The target is bacterial peptide deformylase.

Target sequence: MAIKEIVTHPSAYLRKKSAPVKKRYLGVQECQDFIDDMIDTMIKHDGIGLAAPQVAKNLNIIVALDGKNPLVFINPKLYRFSWGKVEVEEGCLSIPGVWGKVNRHRAVSVVALDRKGKRIRMRAKGMLAVILQHEVDHINGVLFIDKAKNIQEPLKM

Starting minibinder: SLDEIVAEFRRRMDTSPPRRLANEMSRVLRYYDRLEGLSPDEARFVRRLRAVRKETRDRYDMFQF

Every structure and every effect on binding described here is computed by a predictive model, not measured.

The first mutant carries the binder edit F63L, and it is predicted to weaken binding greatly. In the parent sequence, F63 lies in the C-terminal strand, resting against target I48, V88 and M127 while its backbone hydrogen-bonds to target E89 and G91. With leucine, the model cannot place the binder reliably. The smaller side chain may supply too little nonpolar surface in this setting, and the edit is dropped.

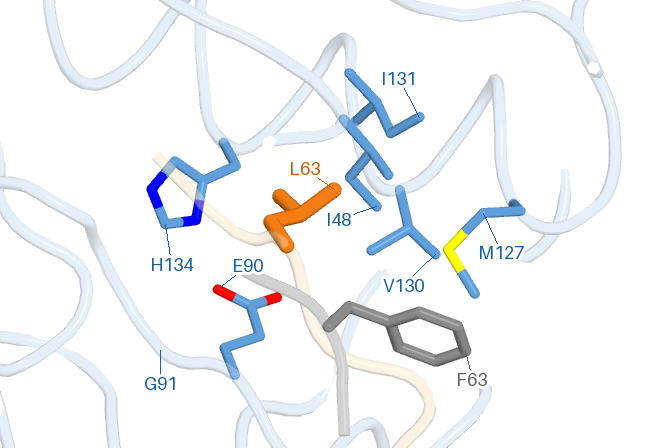
F63L near target I48, G91 and M127, with the old side chain in gray, the new one in orange and target residues in blue. These views use one predicted model apiece and draw its polar contacts as dashes; the text counts only contacts that most of the models share.

R19F, in the binder's second helix, leaves predicted affinity about level. Arginine forms a salt bridge with target E89, hydrogen-bonds to the target N150 backbone and lies against target W99 and Q152. Phenylalanine gives up the polar bonds but covers E89, W99 and Q152, while binder M62 loses touch with E89. Packing seems to compensate for the lost charge pair, and the parent sequence stays.

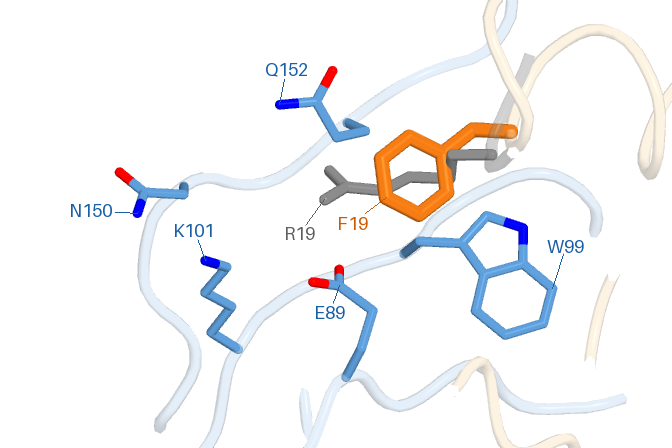
R19F beside target E89, W99, N150 and Q152.

Combining R19F, F63L, Q64M and F65M gives a mutant that outperforms the parent sequence in silico. Binder M64 keeps glutamine's backbone bond to target I48 and its contacts with L93 and W99, and adds target G47, G91 and C92. Binder L63 and M65 retain the contacts of the phenylalanines they replace, M65 sitting among target I48, E90, V130, I131 and H134. A flexible, nonpolar methionine plausibly suits position 64, though no edit can be credited separately. All four are carried forward, including the F63L that fares so poorly alone: an edit's effect depends on its neighbors.

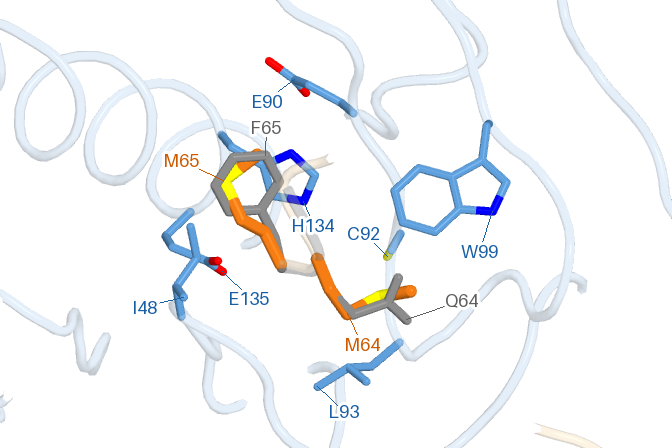
Q64M and F65M among target I48, C92, L93, W99 and H134.

With R50I, R53H, L63W and M65F together, predicted affinity falls sharply, and no dependable complex emerges. In the parent sequence, R50 and R53 of the binder's third helix both form salt bridges with target D46, and R50 also bonds to the backbone of target I43 and K44. Losing those charges could be responsible, as could crowding the strand with larger rings. The set is discarded.

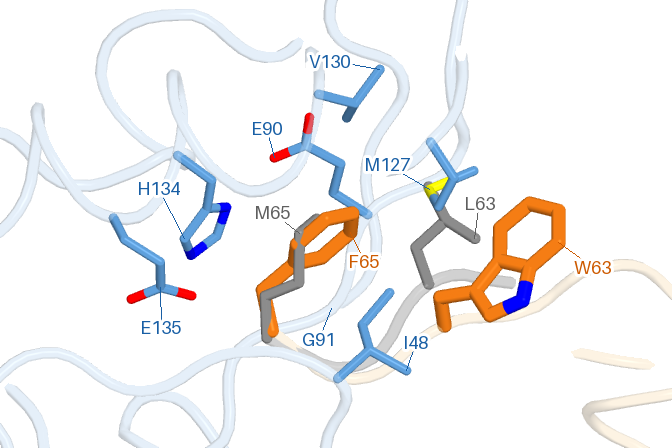
L63W and M65F near target I48, M127, V130 and H134.

D61G is superior by the score and joins the parent sequence. This position, in the loop before the binder's strand, only grazes target E89 with either residue, so contacts do not explain the gain. Glycine may ease the turn into the strand, or help by removing a negative charge near E89.

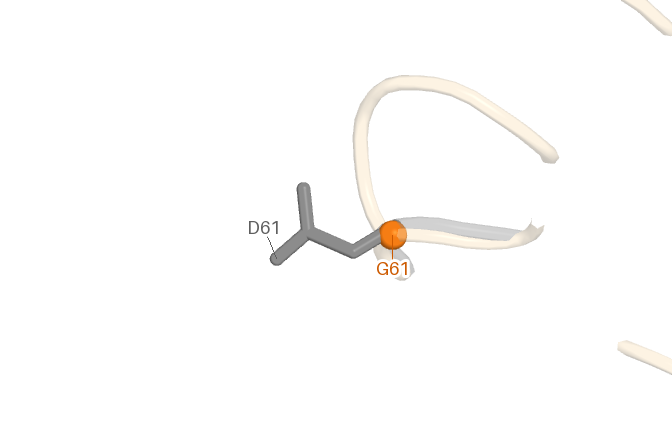
D61G, with no target residue close enough to be drawn.

The mutant bearing F19D, R50Y, M62F and M64Q underperforms badly in silico and is rejected. Its placement is too uncertain for contacts to be read. Binder F19, M62 and M64 all touch target W99 in the parent sequence, so this set disturbs much of the tryptophan's cover. It also brings an acid near target E89 and removes a positive partner of target D46.

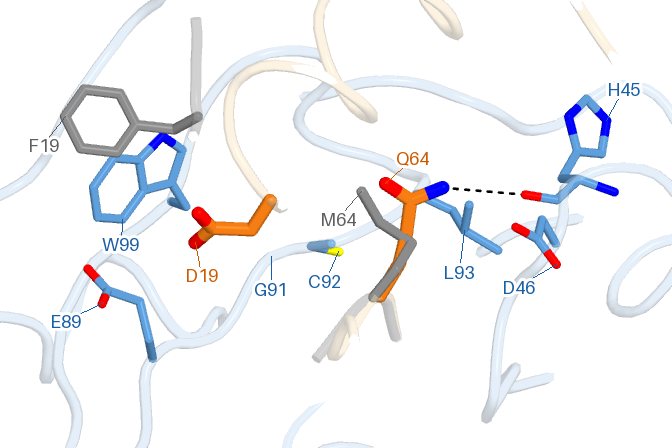
F19D and M64Q around target E89, C92, L93 and W99.

F19H, R50D, M62T and L63K are together far inferior by the score, and none is kept. Again the model finds no convincing arrangement. Lysine puts a charge where binder L63 meets nonpolar target I48 and V88, while aspartate at binder position 50 would face the like charge of target D46. Either could be costly, as could the more polar residues beside target W99.

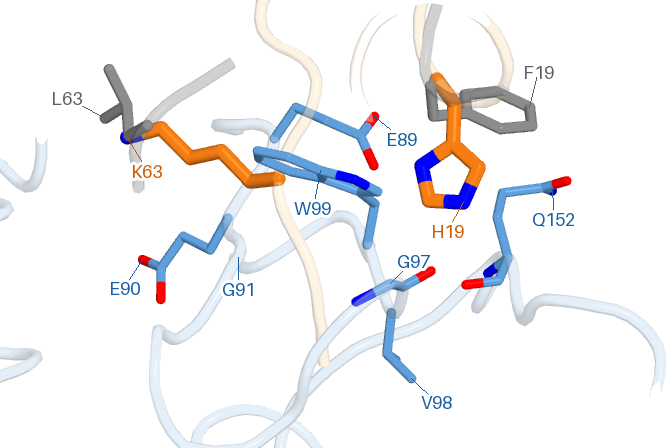
F19H and L63K, laid onto the earlier design's pose, near target E89, G91, W99 and Q152.

R57Y, in the third helix, is predicted to strengthen binding. The binder's arginine hydrogen-bonds to the backbone of target D46, whereas tyrosine settles against target W99. Nearby, binder R50 gains contact with target K44, and binder R53 gains a bond to the target H45 backbone. An aromatic ring appears to serve better here, perhaps also leaving the other arginines room to settle. This mutant becomes the parent sequence.

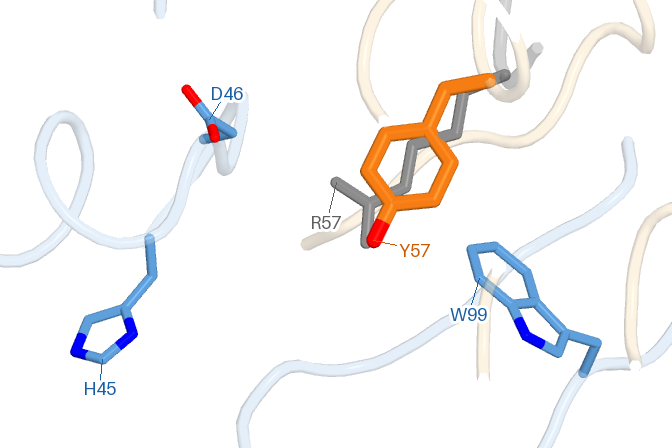
R57Y with target H45, D46 and W99.

D41E makes no appreciable difference in silico and is not adopted. Neither acid at this third-helix position makes lasting contact with the target, so lengthening the side chain has little to act on.

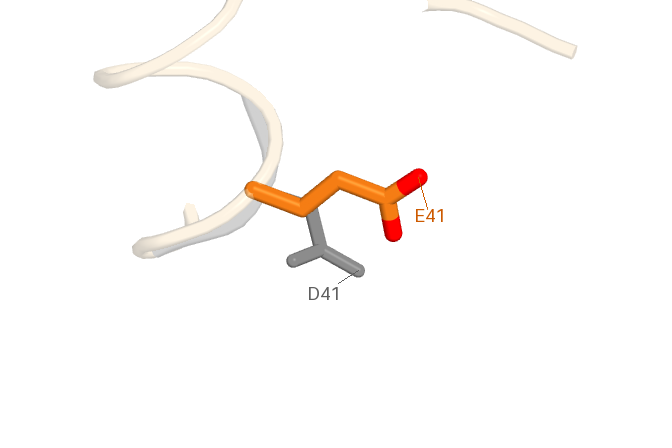
D41E, shown without target residues because none lies near enough.

Predicted affinity falls steeply for F19L, R50Q and M62Q, which are set aside. Here the complex remains readable. Binder L19 still touches target E89, W99 and Q152, and binder Q62 still touches W99. Binder Q50 keeps a bond to the target K44 backbone but loses the D46 salt bridge, the I43 backbone bond and the packing against K44. That points to R50, although the other edits may worsen the fit while preserving their contacts.

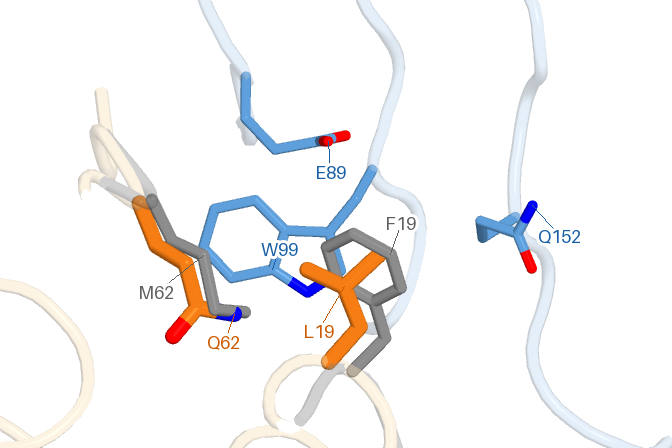
F19L and M62Q next to target E89, W99 and Q152.

The charge reversal R47E performs about as well as the parent sequence in silico, and is not retained. Binder position 47 has no regular partner on the target before or after. Binder R50 loses its packing against target K44, apparently at little cost.

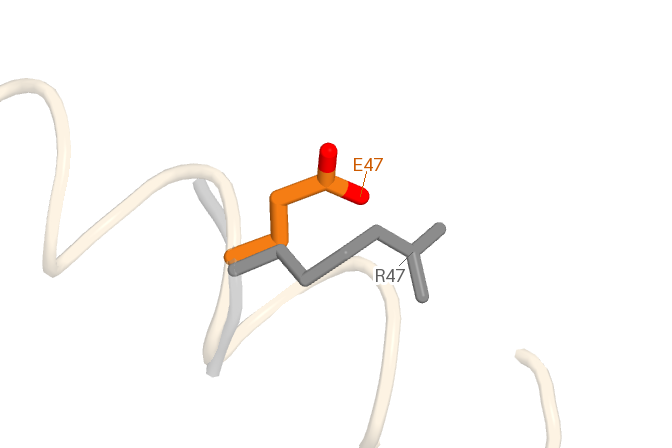
R47E, with no target residue within drawing range.

R10A, R20E, R47E and M65L together also come out roughly even by the score, leaving the parent sequence unchanged. Binder positions 10 and 47 stay clear of the target, and binder E20 leans on target L155, which arginine only brushes. Binder L65 keeps methionine's contacts with target I48, E90, I131 and H134, trading a backbone bond to target Q54 for one to L93. Leucine thus looks like a workable alternative in this pocket.

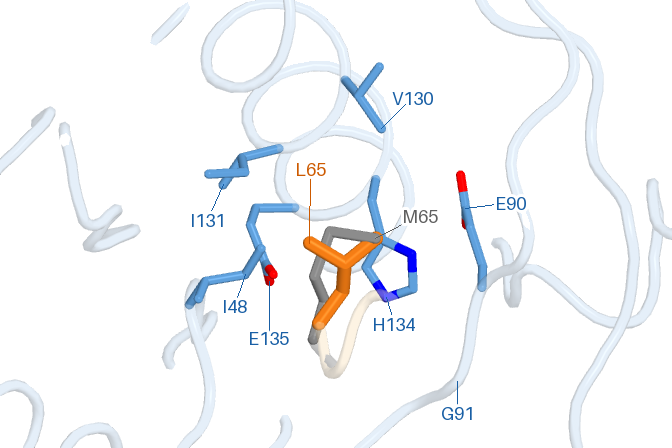
M65L among target I48, E90, I131 and H134.

A mutant with F19I, R50E, Y57I and M62L is predicted to weaken binding severely, and it is abandoned. The model cannot dock it with any certainty. Binder positions 19, 57 and 62 remain hydrophobic, but their branched side chains may fit target W99 less well than the rings and methionine do. Glutamate at position 50 could also repel target D46, and these effects cannot be separated.

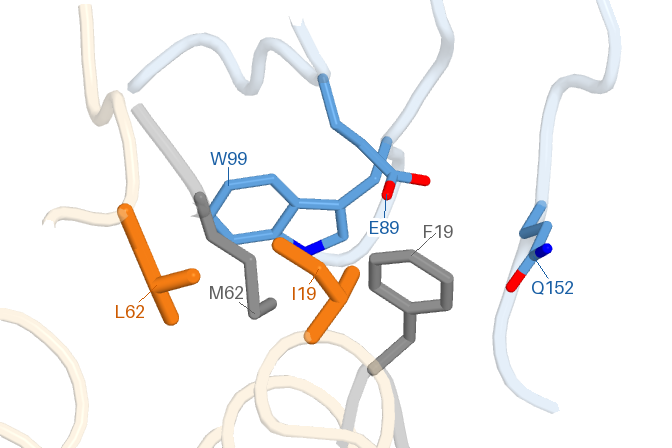
F19I and M62L close to target E89, W99 and Q152.

M65T underperforms in silico, so methionine stays. Threonine at the binder's tip gains side-chain hydrogen bonds to target H134 and the G91 backbone, but loses contact with target E90 and I131, along with the backbone bond to Q54. The new bonds seem insufficient to repay a less well filled pocket.

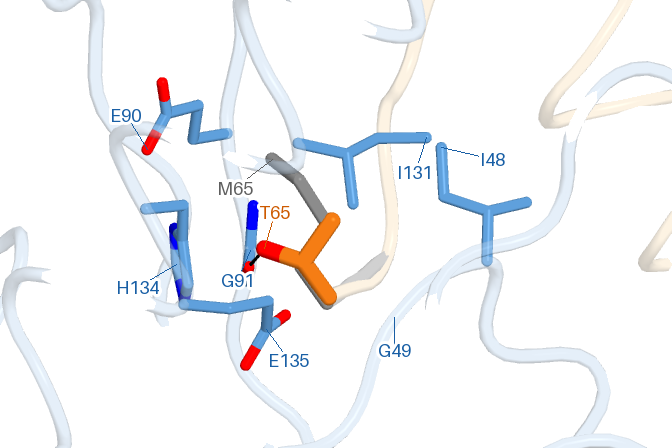
M65T surrounded by target I48, E90, G91, I131 and H134.

R53H alone makes predicted affinity fall a long way, and it is rejected. Binder R53 pairs with target D46 and bonds to the target H45 backbone, whereas the shorter, mostly neutral histidine hardly reaches D46. Binder R50 also loses its bond to target I43 and sits close to the like charge of target K44. The arginines appear to work as a unit, and this edit may account for much of the earlier loss in the mutant that included it.

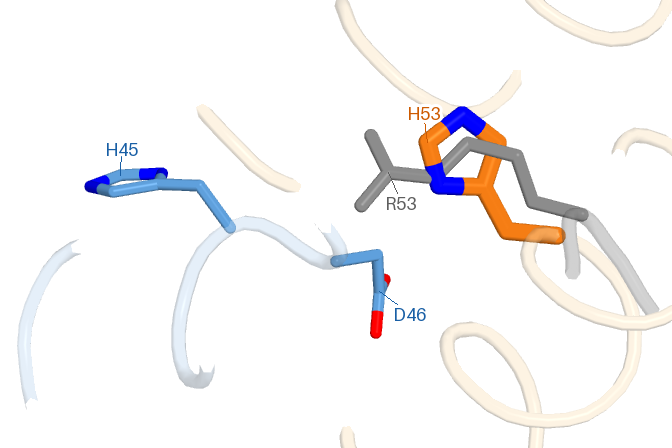
R53H opposite target H45 and D46.

P17N, R48A and Y60H jointly outperform the parent sequence in silico, and all three are kept. Binder position 17 is in a loop and positions 48 and 60 are in the third helix, and none consistently touches the target before or after. Contacts therefore offer no explanation, though an effect on the binder's own fold is possible.

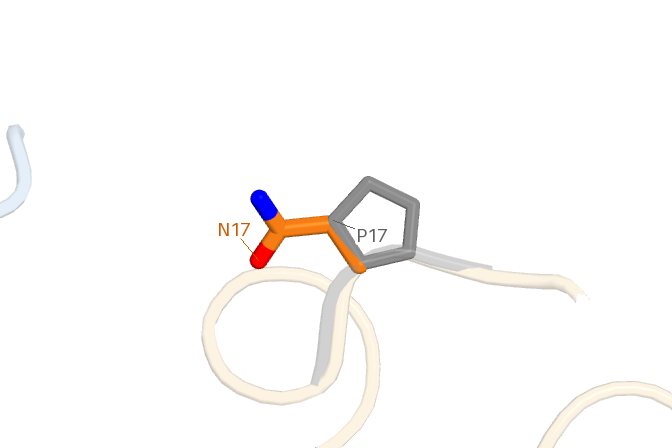
P17N, too far from the target for any of its residues to be drawn.

By the score, D33E with R50I and M64R is markedly inferior, and the set is dropped. Binder D33, in the second helix, has a salt bridge to target K44 that glutamate does not reproduce. Binder I50 scarcely meets target D46, and binder R53 loses its bond to target H45. Binder R64 reaches the H45 backbone but leaves target G47, G91, C92 and W99. The loss may reflect both broken charge pairs and poorer packing.

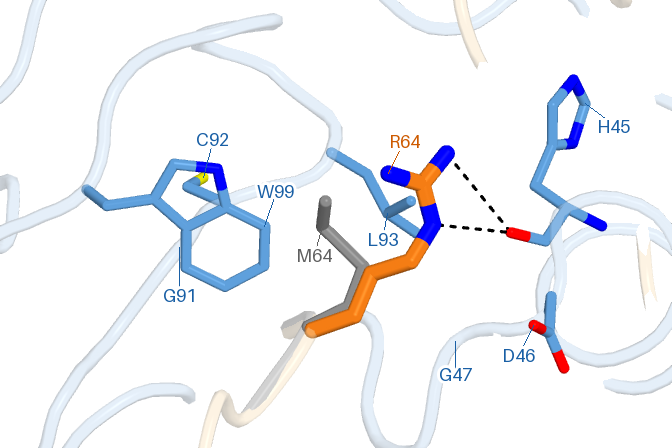
M64R near target H45, G47, C92, L93 and W99.

Predicted affinity holds steady with N23S, which is not carried forward. Binder N23, in the second helix, hydrogen-bonds to target W99 and the G97 backbone. Serine loses these bonds and touches target L155, while binder F19 and R20 pick up target P154 and binder R27 picks up L155. Contact with the target's tail may offset the loss.

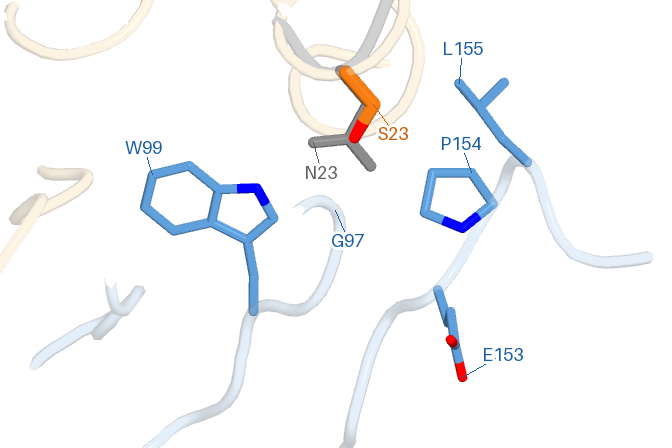
N23S with target G97, W99, P154 and L155.

M65H is predicted to weaken binding and is not kept. Histidine retains methionine's contacts with target I48, E90, I131 and H134, adds V130 and hydrogen-bonds to target E135. However, the backbone bonds to target Q54 and L93 disappear, and binder M64 loses target G47. As with threonine, a new polar bond seems not to make up for a poorer fit in this largely nonpolar pocket.

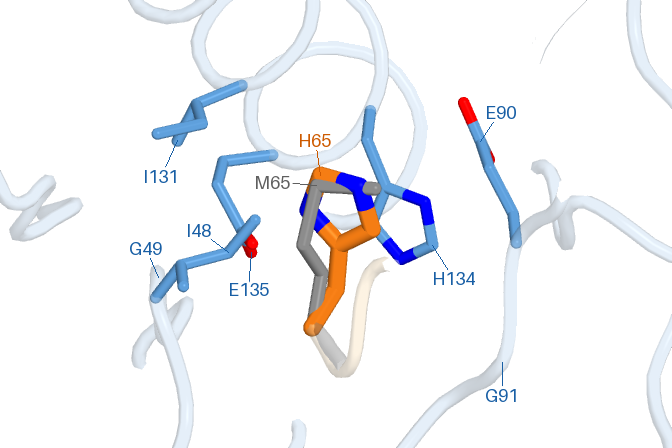
M65H among target I48, E90, I131, H134 and E135.

The best design overall carries P17N, R19F, R48A, R57Y, Y60H, D61G, F63L, Q64M and F65M. It is far superior to the starting minibinder by the score, and its interface is predicted with confidence.

Final sequence: SLDEIVAEFRRRMDTSNPFRLANEMSRVLRYYDRLEGLSPDEARFVRALRAVRKETYDRHGMLMM

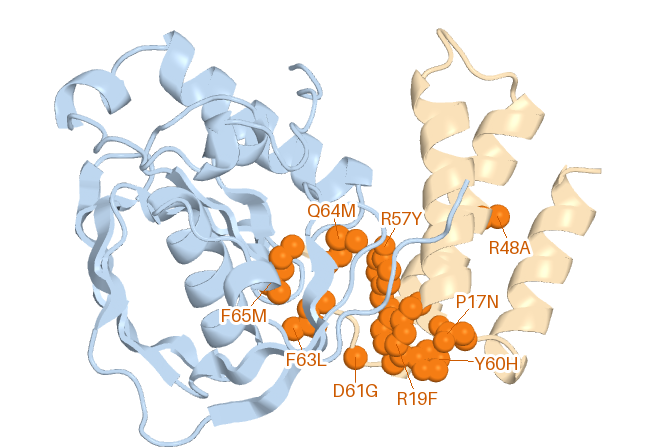
The whole final complex, with the target in pale blue, the binder in pale orange and side chains that differ from the start as orange spheres.

For this target, the predictions favor a binder strand at positions 63 to 65 whose backbone bonds to target I48, E89, G91 and L93 and whose side chains are nonpolar. Leucine serves at 63 alongside methionines at 64 and 65, though not in the starting background. Position 65 also appears to accept leucine, while threonine and histidine fare worse. Around target W99, the favored arrangement is tyrosine at binder position 57, methionine at 62 and phenylalanine at 19, where arginine does about as well in the starting design. Glycine is preferred to aspartate at 61.

The predictions also favor arginines at binder positions 50 and 53, facing target D46 and the neighboring backbone. The evidence is direct for R53; every mutant lacking R50 fares far worse, but each has other edits too. Binder positions 23, 41 and 47 tolerate the changes tried. The moves to avoid are removing either arginine, placing charges on the strand's packed side chains, and trading hydrophobic fit at the tip for an extra hydrogen bond.